Researcher: The target is a CBS domain-containing protein from Flavobacteriales: MLSSEILITEIPSLSKEDSVAQAIEWMDEFKVTHLAVTQGAQYLGLVHEDYLLSVEDESDNIGNHLNTLIKTSVYENDHVFEVVKLIEKHKLSLIPILSVKDLFIGVTTVSGIMQAIAEMPIVKNPGGIIVMDLVVADYSMIEISRIVESNDAKILGSFITRRYDENKFELTIKLNKENVQDIIQTFERFEYDITASYDQSSSEDDLLDRYNNLMNYLNI

The starting minibinder is: MDDDSDDAFVIMFAALFALLEIFIELRERKEEGEDNGDDDEELERLEELFLKVFSMLLDFFEENDS

Backbone model:
């Protein structure tokens, strides 16, 4: 998933002629603590709410405060993983996205990233997870796929999640079937080493119960 | 390798999917005009939790890629 796929157009950018008061008003309206400052298509930086709240004259122009701007950005062809790392590292409420020619295209937010990831078929479709240890010499994705499909399921995604050494690795697969026990039993009959699994037993529990279960799993 | 480490990864991965599903349901409820003030606070909590879980997964991949 590239940064260009997570653009948000609803949050305005500031110009140098916009006031501190306008910036604070937009931050409150859009529930952000940063806004991008631009001049035409040129990205100038991010302004933080904390700085603006310290400014004595709220009628003052953003253009008089350019030396305080945060210069963090991503490019349209950067991967979403880089975007999330930068947001988390710098405690950003949004991050600007630039073209490969350094022109301002737009911004994204944590909410925008979550929305885009949630619409991916691997995430949107309910299904369980199976983790297995594999030896490279014995590895056959064709056989793995057949075992899954013989149990009336499909692989939505597969990831190498750990390399133990040059001959052994861990594979994680996401399925479109919520109860994976028959699939696990078939894998075990073929002598696959299943090291972990998660059944997504869909219950349309109320939102609060699902949230609390998640918090308990994470010990938060 | 450590079975506890594999279990923690599966839990975090499943938690990420559950977080995203809850987030979508809450946003759809808000867009349909069923919003109350509690939904805004819950969305903010989900965003913070998403960053924590995602950072934990990225750290897991870096730690186990070497």
């Amino acid at each position: 998933m590239l940064s260009s796929e997570i653009l948000i157009t609803e949050i305005p950018s500031l110009s140098k002629e916009d006031s501190v008061a306008q910036a604070i008003e937009w931050m409150d309206e859009f529930k952000v603590t940063h806004l991008a400052v631009t001049q035409g298509a040129q990205y100038l930086g991010l302004v933080h709410e904390d700085y603006l709240l310290s400014v004595e004259d709220e009628s003052d122009n953003i253009g008089n405060h350019l030396n305080t701007l945060i210069k963090t950005s991503v490019y349209e062809n950067d991967h979403v993983f880089e975007v999330v790392k930068l947001i988390e590292k710098h405690k950003l409420s949004l991050i600007p996205i630039l073209s490969v020619k350094d022109l301002f295209i737009g911004v994204t937010t944590v909410s925008g990233i979550m929305q885009a990831i949630a619409e991916m078929p691997i995430v949107k479709n309910p299904g369980g997870i199976i983790v297995m240890d594999l030896v490279v010499a014995d590895y056959s994705m064709i056989e793995i796929s057949r075992i899954v499909e013989s149990n009336d399921a499909k692989i939505l995604g597969s990831f190498i999640t750990r390399r133990y050494d040059e001959n052994k690795f861990e594979l994680t697969i996401k399925l479109n079937k919520e109860n994976v026990q028959d699939i696990i039993q078939t894998f075990e009959r073929f002598e696959y080493d299943i090291t972990a699994s998660y059944d997504q037993s869909s219950s349309e529990d109320d939102l609060l119960d699902r949230y609390n279960n998640l918090m308990n799993y994470l010990n938060i | 390798m450590d079975d506890d480490s594999d279990d923690a990864f599966v839990i975090m991965f499943a938690a990420l999917f559950a977080l995203l599903e809850i987030f979508i349901e809450l946003r759809e409820r808000k867009e349909e005009g069923e919003d109350n003030g509690d939904d805004d606070e819950e969305l903010e909590r989900l965003e913070e939790l998403f960053l924590k879980v995602f950072s934990m997964l990225l750290d897991f991949f870096e730690e186990n890629d070497s």

Modeller: All structures and binding effects here are predictions, not measurements, and may be mistaken.

Researcher: The first step swaps binder Leu20 to Ile and Phe23 to Thr. What happens?

Modeller: The modelled interaction gets far weaker, so the starting design remains the parent. Leu20 lies against target Met114, Ile117, Ala118 and Val123, and Phe23 against Ser111, Met114 and Gln115. The variant has no reliable placement. Both replacements branch near the backbone, which may suit this helix and its packing poorly.

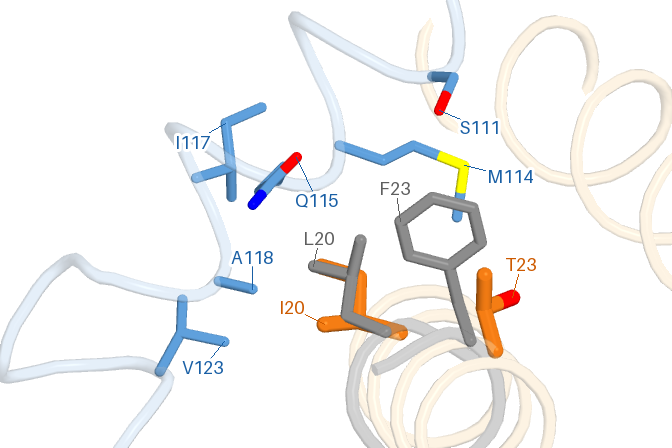
Leu20 to Ile and Phe23 to Thr near target Met114 and Gln115, with old side chains gray, new ones orange and target residues blue. Dashes in these pictures mark polar contacts in a single prediction; a bond that most other predictions lack is treated as absent in the text.

Researcher: What about Arg45 to Trp with Glu47 to Ala, on the binder's second helix?

Modeller: This scores far below the parent. Arg45 only grazes target Tyr211, while Glu47 rests on target Val110, Ser111 and Met114. Alanine's short reach could leave a gap, but the variant's position is uncertain and tryptophan may also contribute.

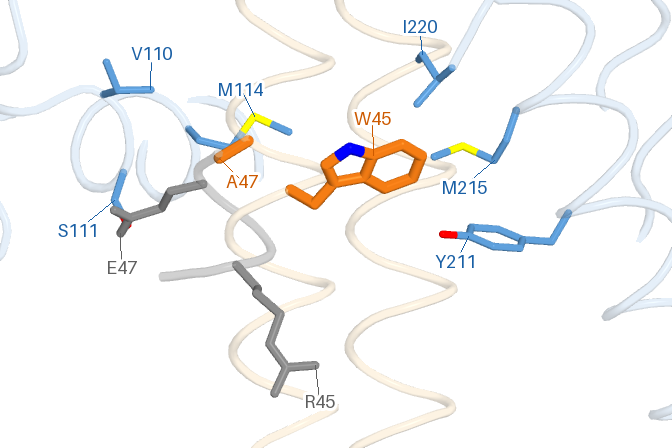
Arg45 to Trp and Glu47 to Ala, with target Val110, Ser111, Met114 and Tyr211.

Researcher: And Phe54 to Leu with Leu58 to Asp?

Modeller: The calculation disfavors them, and finds no dependable arrangement. In the parent, Phe54 covers target Phe81 and Val84, and Leu58 leans on Lys85. Shrinking the ring and putting a charge beside this greasy patch could each be costly.

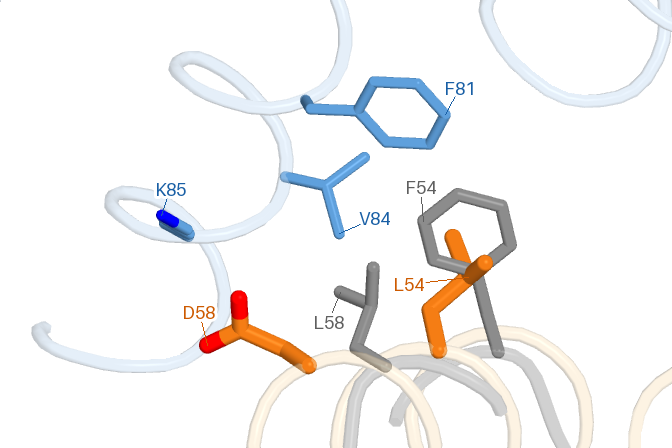
Phe54 to Leu and Leu58 to Asp, with target Phe81, Val84 and Lys85.

Researcher: Suppose Glu21 and Glu47 both go to Ala?

Modeller: That is expected to be a far weaker binder, with no settled pose. Alanine can neither keep Glu21's salt bridge to target Arg210 nor match Glu47's reach. The recurring Glu47 to Ala is suspect, though never seen alone.

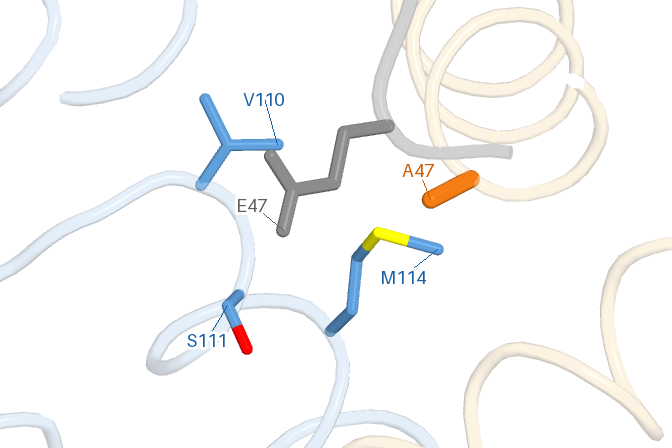
Glu47 to Ala near target Val110, Ser111 and Met114, with the variant overlaid on the parent's pose.

Researcher: How about Glu21 to Arg with Leu58 to Ile?

Modeller: The pair scores far above the parent and replaces it. Arg21 gives up the salt bridge to target Arg210 and hydrogen-bonds to the backbone of target Lys124. Ile58 keeps the contact with target Lys85 and adds Phe81 and Val84. The gain may come from arginine's long reach, fuller hydrophobic packing, or both.

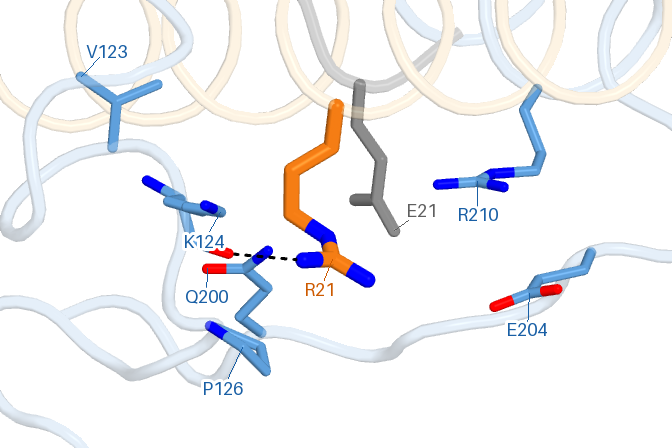
Glu21 to Arg, with target Lys124 and Arg210.

Researcher: From there, what do Leu49 to Met and Phe60 to Tyr do?

Modeller: The modelled interaction gets stronger, and this becomes the parent. Flexible Met49 stays on target Met215 while trading Tyr211 for Ile220. Tyr60 keeps a ring against target Arg162, adds packing on Thr161, and hydrogen-bonds to Arg162 and Glu170. This step cannot separate their contributions.

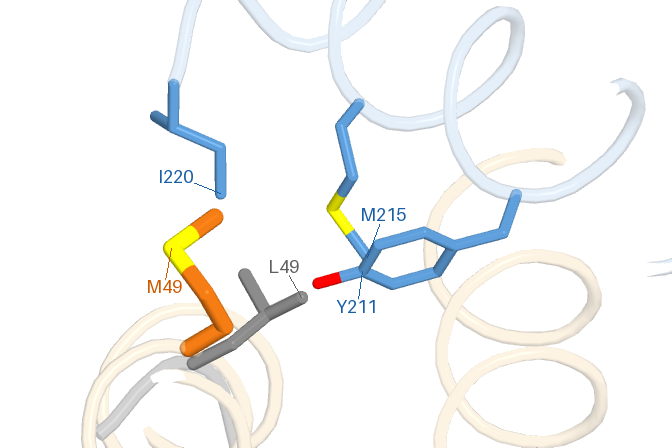
Leu49 to Met, with target Tyr211, Met215 and Ile220.

Researcher: What comes of Asp3 to Lys with Met56 to Leu?

Modeller: They score level with the parent, which stays. Neither residue at position 3 has a lasting target contact. Met56 rests on target Leu218, whereas Leu56 merely brushes Ile220, so that packing seems dispensable.

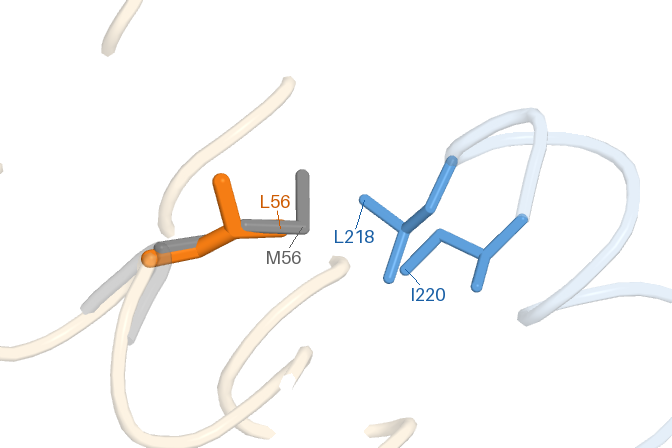
Met56 to Leu, with target Leu218 and Ile220.

Researcher: And Val10 to Ala with Phe13 to Leu, on the first helix?

Modeller: The calculation has no real preference, so the parent stands. Val10 sits on target Ile129, Val131, Ala196 and Ser197, a surface Ala10 hardly reaches. Position 13 shifts from target Thr172 to Ile129. These strands apparently tolerate smaller nonpolar partners.

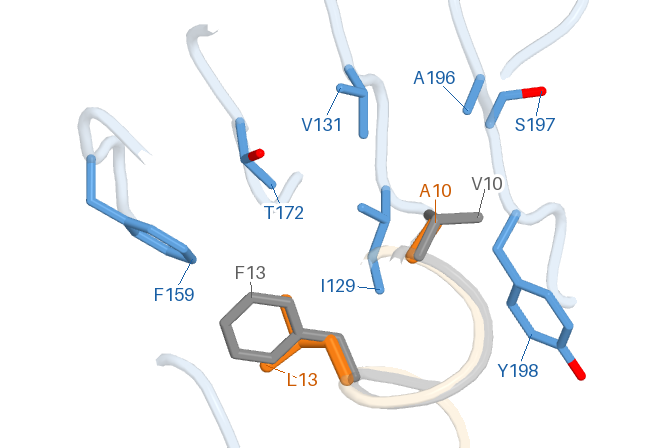
Val10 to Ala and Phe13 to Leu, with target Ile129, Val131 and Thr172.

Researcher: What if Asp3 to Lys comes with Ala14 to Ser?

Modeller: A weaker binder is expected. Lys3 just skims target Ser197. Ala14 nestles against target Tyr198 and Leu214, and Ser14 keeps only Tyr198. Since Lys3 is tolerated in another pairing, the likelier cost is a polar hydroxyl in a hydrophobic spot.

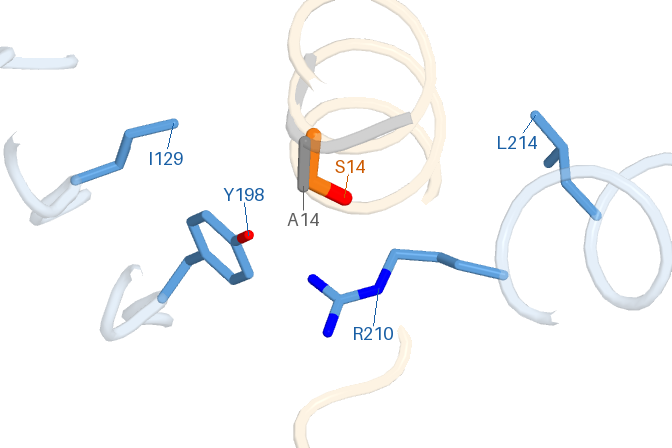
Ala14 to Ser, with target Tyr198 and Leu214.

Researcher: How does Val10 to Ala fare with Ala18 to Asp?

Modeller: It scores below the parent. Ala10 leaves valine's partners for target Tyr198. Asp18 loses alanine's contact with target Tyr211, gaining a salt bridge to Arg210 and a hydrogen bond to the Ser201 backbone. Nearby, binder Ala14 loses target Leu214. Ala10 is tolerated earlier, so Asp18's polar bonds probably fail to repay the disturbed packing.

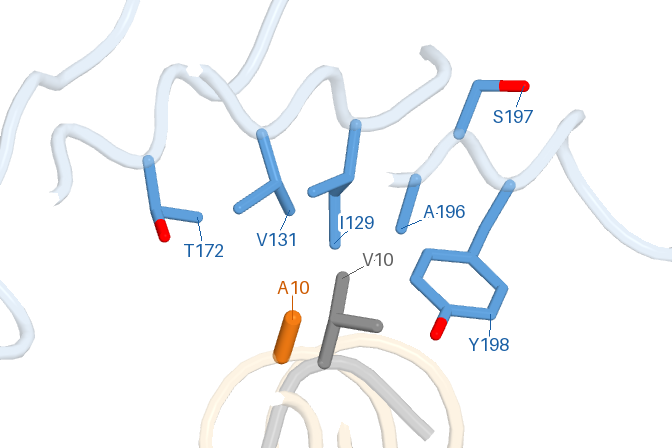
Val10 to Ala, with target Ile129, Val131 and Tyr198.

Researcher: What about Asp2 to Val and Asp7 to Gln?

Modeller: The modelled interaction is essentially unchanged, and neither is kept. Val2, in the opening loop, gains only a glancing touch on target Tyr217. Gln7, like Asp7, skirts target Ala196 and Tyr217. Both seem too peripheral to matter much.

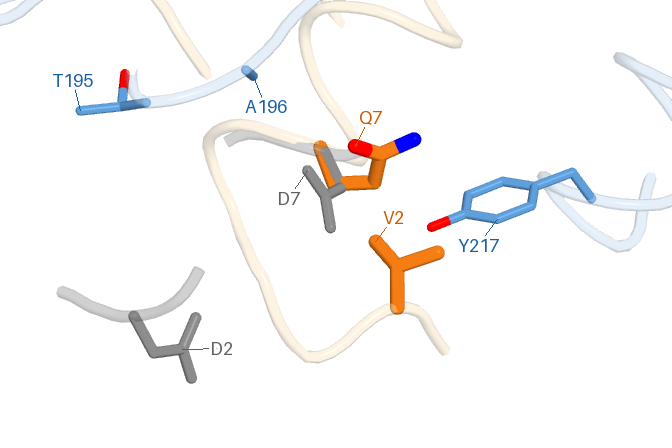
Asp2 to Val and Asp7 to Gln, with target Ala196 and Tyr217.

Researcher: And Asp7 to Gln with Glu47 to Gln?

Modeller: This scores about the same, leaving the parent in place. Gln7 now hydrogen-bonds to the backbone of target Ser197. Gln47 loses target Ser111 but holds Val110 and Met114. Glutamine resembles glutamate in shape, suggesting that position 47 can do without its charge.

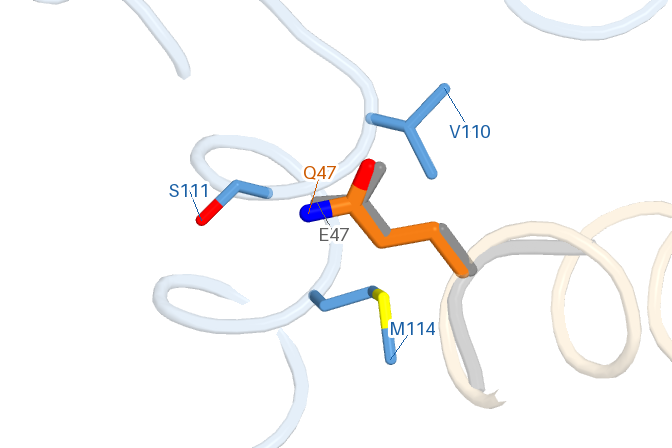
Glu47 to Gln, with target Val110, Ser111 and Met114.

Researcher: What happens with Glu25 to Asp and Tyr60 to Phe?

Modeller: The calculation neither favors nor disfavors them, so the parent stays. Either acid at position 25 only grazes target Leu207. Phe60 still packs against target Thr161 and Arg162, without the hydrogen bonds. The hydroxyl thus seems optional, hinting that Met49 matters more in the earlier gain.

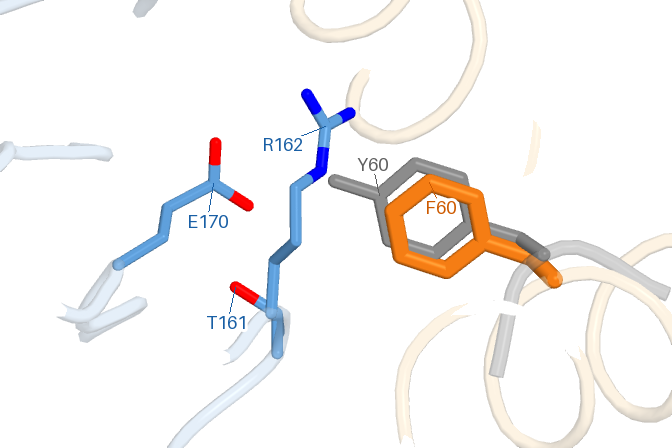
Tyr60 to Phe, with target Thr161, Arg162 and Glu170.

Researcher: How about Leu19 to Lys with Glu47 to Leu?

Modeller: The modelled interaction gets far weaker, and no trustworthy pose emerges. Leu19 lies on target Tyr211 and Met215, where a charge could be costly to bury. Leu47 also removes the polar tip that glutamate and glutamine share near target Ser111. Either could be responsible.

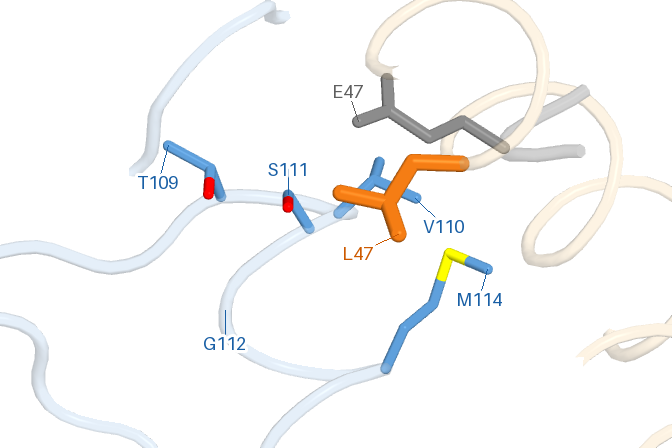
Glu47 to Leu near target Val110, Ser111 and Met114, with the variant superimposed on the parent's pose.

Researcher: And Leu20 to Gln with Phe23 to Ile?

Modeller: These are strongly disfavored by the calculation, which cannot place the variant reliably. Glutamine brings polarity to leucine's site by target Met114, Ile117 and Val123, while isoleucine lacks the broad ring that covers Met114 and Gln115. As in the first step, both positions change together, so their importance is a joint inference.

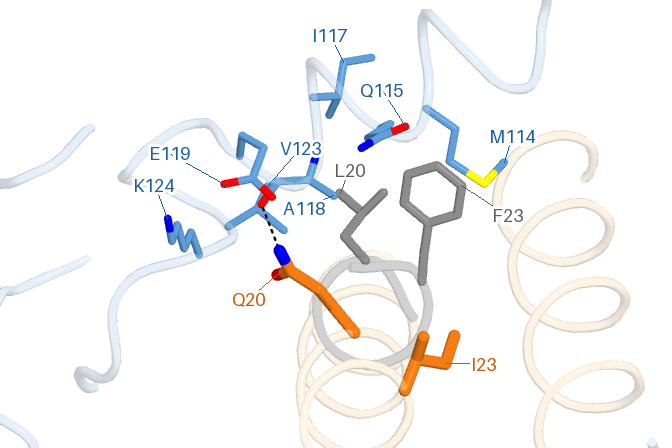
Leu20 to Gln and Phe23 to Ile, with target Met114, Gln115, Ile117 and Val123.

Researcher: What do Tyr60 to Asn and Asn64 to Tyr do?

Modeller: The variant scores below the parent. Asn60 hydrogen-bonds to the backbone of target Thr161 but loses the ring's packing. Tyr64 lies along target Thr161, Arg162 and Arg163, without asparagine's hydrogen bonds. Binder Ile11 also loses target Tyr198, Tyr217 and Leu218. Since Phe60 is tolerated, losing the ring is a plausible cause, though Tyr64 may share the blame.

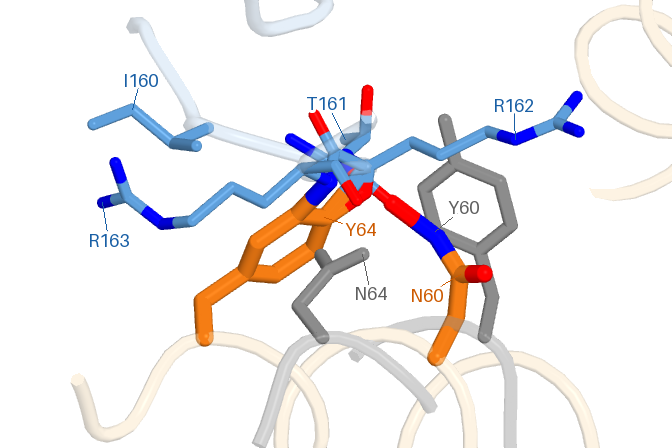
Tyr60 to Asn and Asn64 to Tyr near target Thr161, Arg162 and Arg163, with the old binder overlaid on the new pose.

Researcher: Which design comes out best overall?

Modeller: The parent carrying Glu21 to Arg, Leu58 to Ile, Leu49 to Met and Phe60 to Tyr is expected to be a far stronger binder than the start: MDDDSDDAFVIMFAALFALLRIFIELRERKEEGEDNGDDDEELERLEEMFLKVFSMLIDYFEENDS

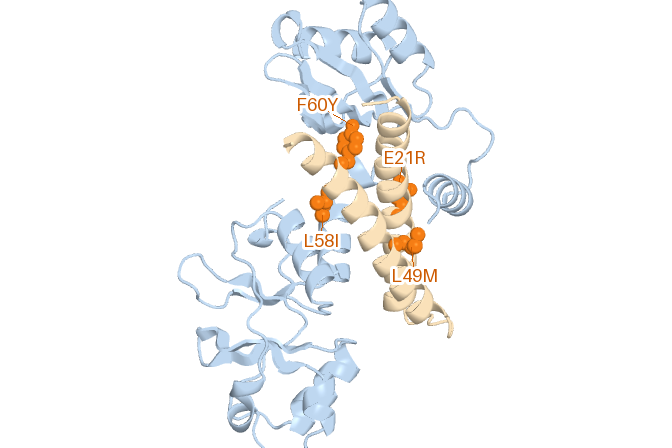
The final complex, with the target pale blue, the binder pale orange and side chains that differ from the start as orange spheres.

Researcher: What does this target want from a binder?

Modeller: The predictions favor broad hydrophobic packing from both helices, though paired swaps leave individual roles uncertain. Binder Leu20, Phe23 and Phe50 cover the target helix around Met114. Phe54 and Ile58 meet target Phe81 and Val84, while Leu19 and Met49 meet target Met215.

They also favor small nonpolar residues at binder positions 14 and 18, glutamate or glutamine at 47, and an aromatic ring at 60. Arg21 accompanies the largest gain, although in the final model it rests on target Leu207 instead of bonding to Lys124.

The calculations argue against shrinking the large hydrophobic residues at 20, 23 and 54, or putting polar groups at 14, 18, 19, 20 and 58. Even a new salt bridge may not repay the nonpolar packing it displaces.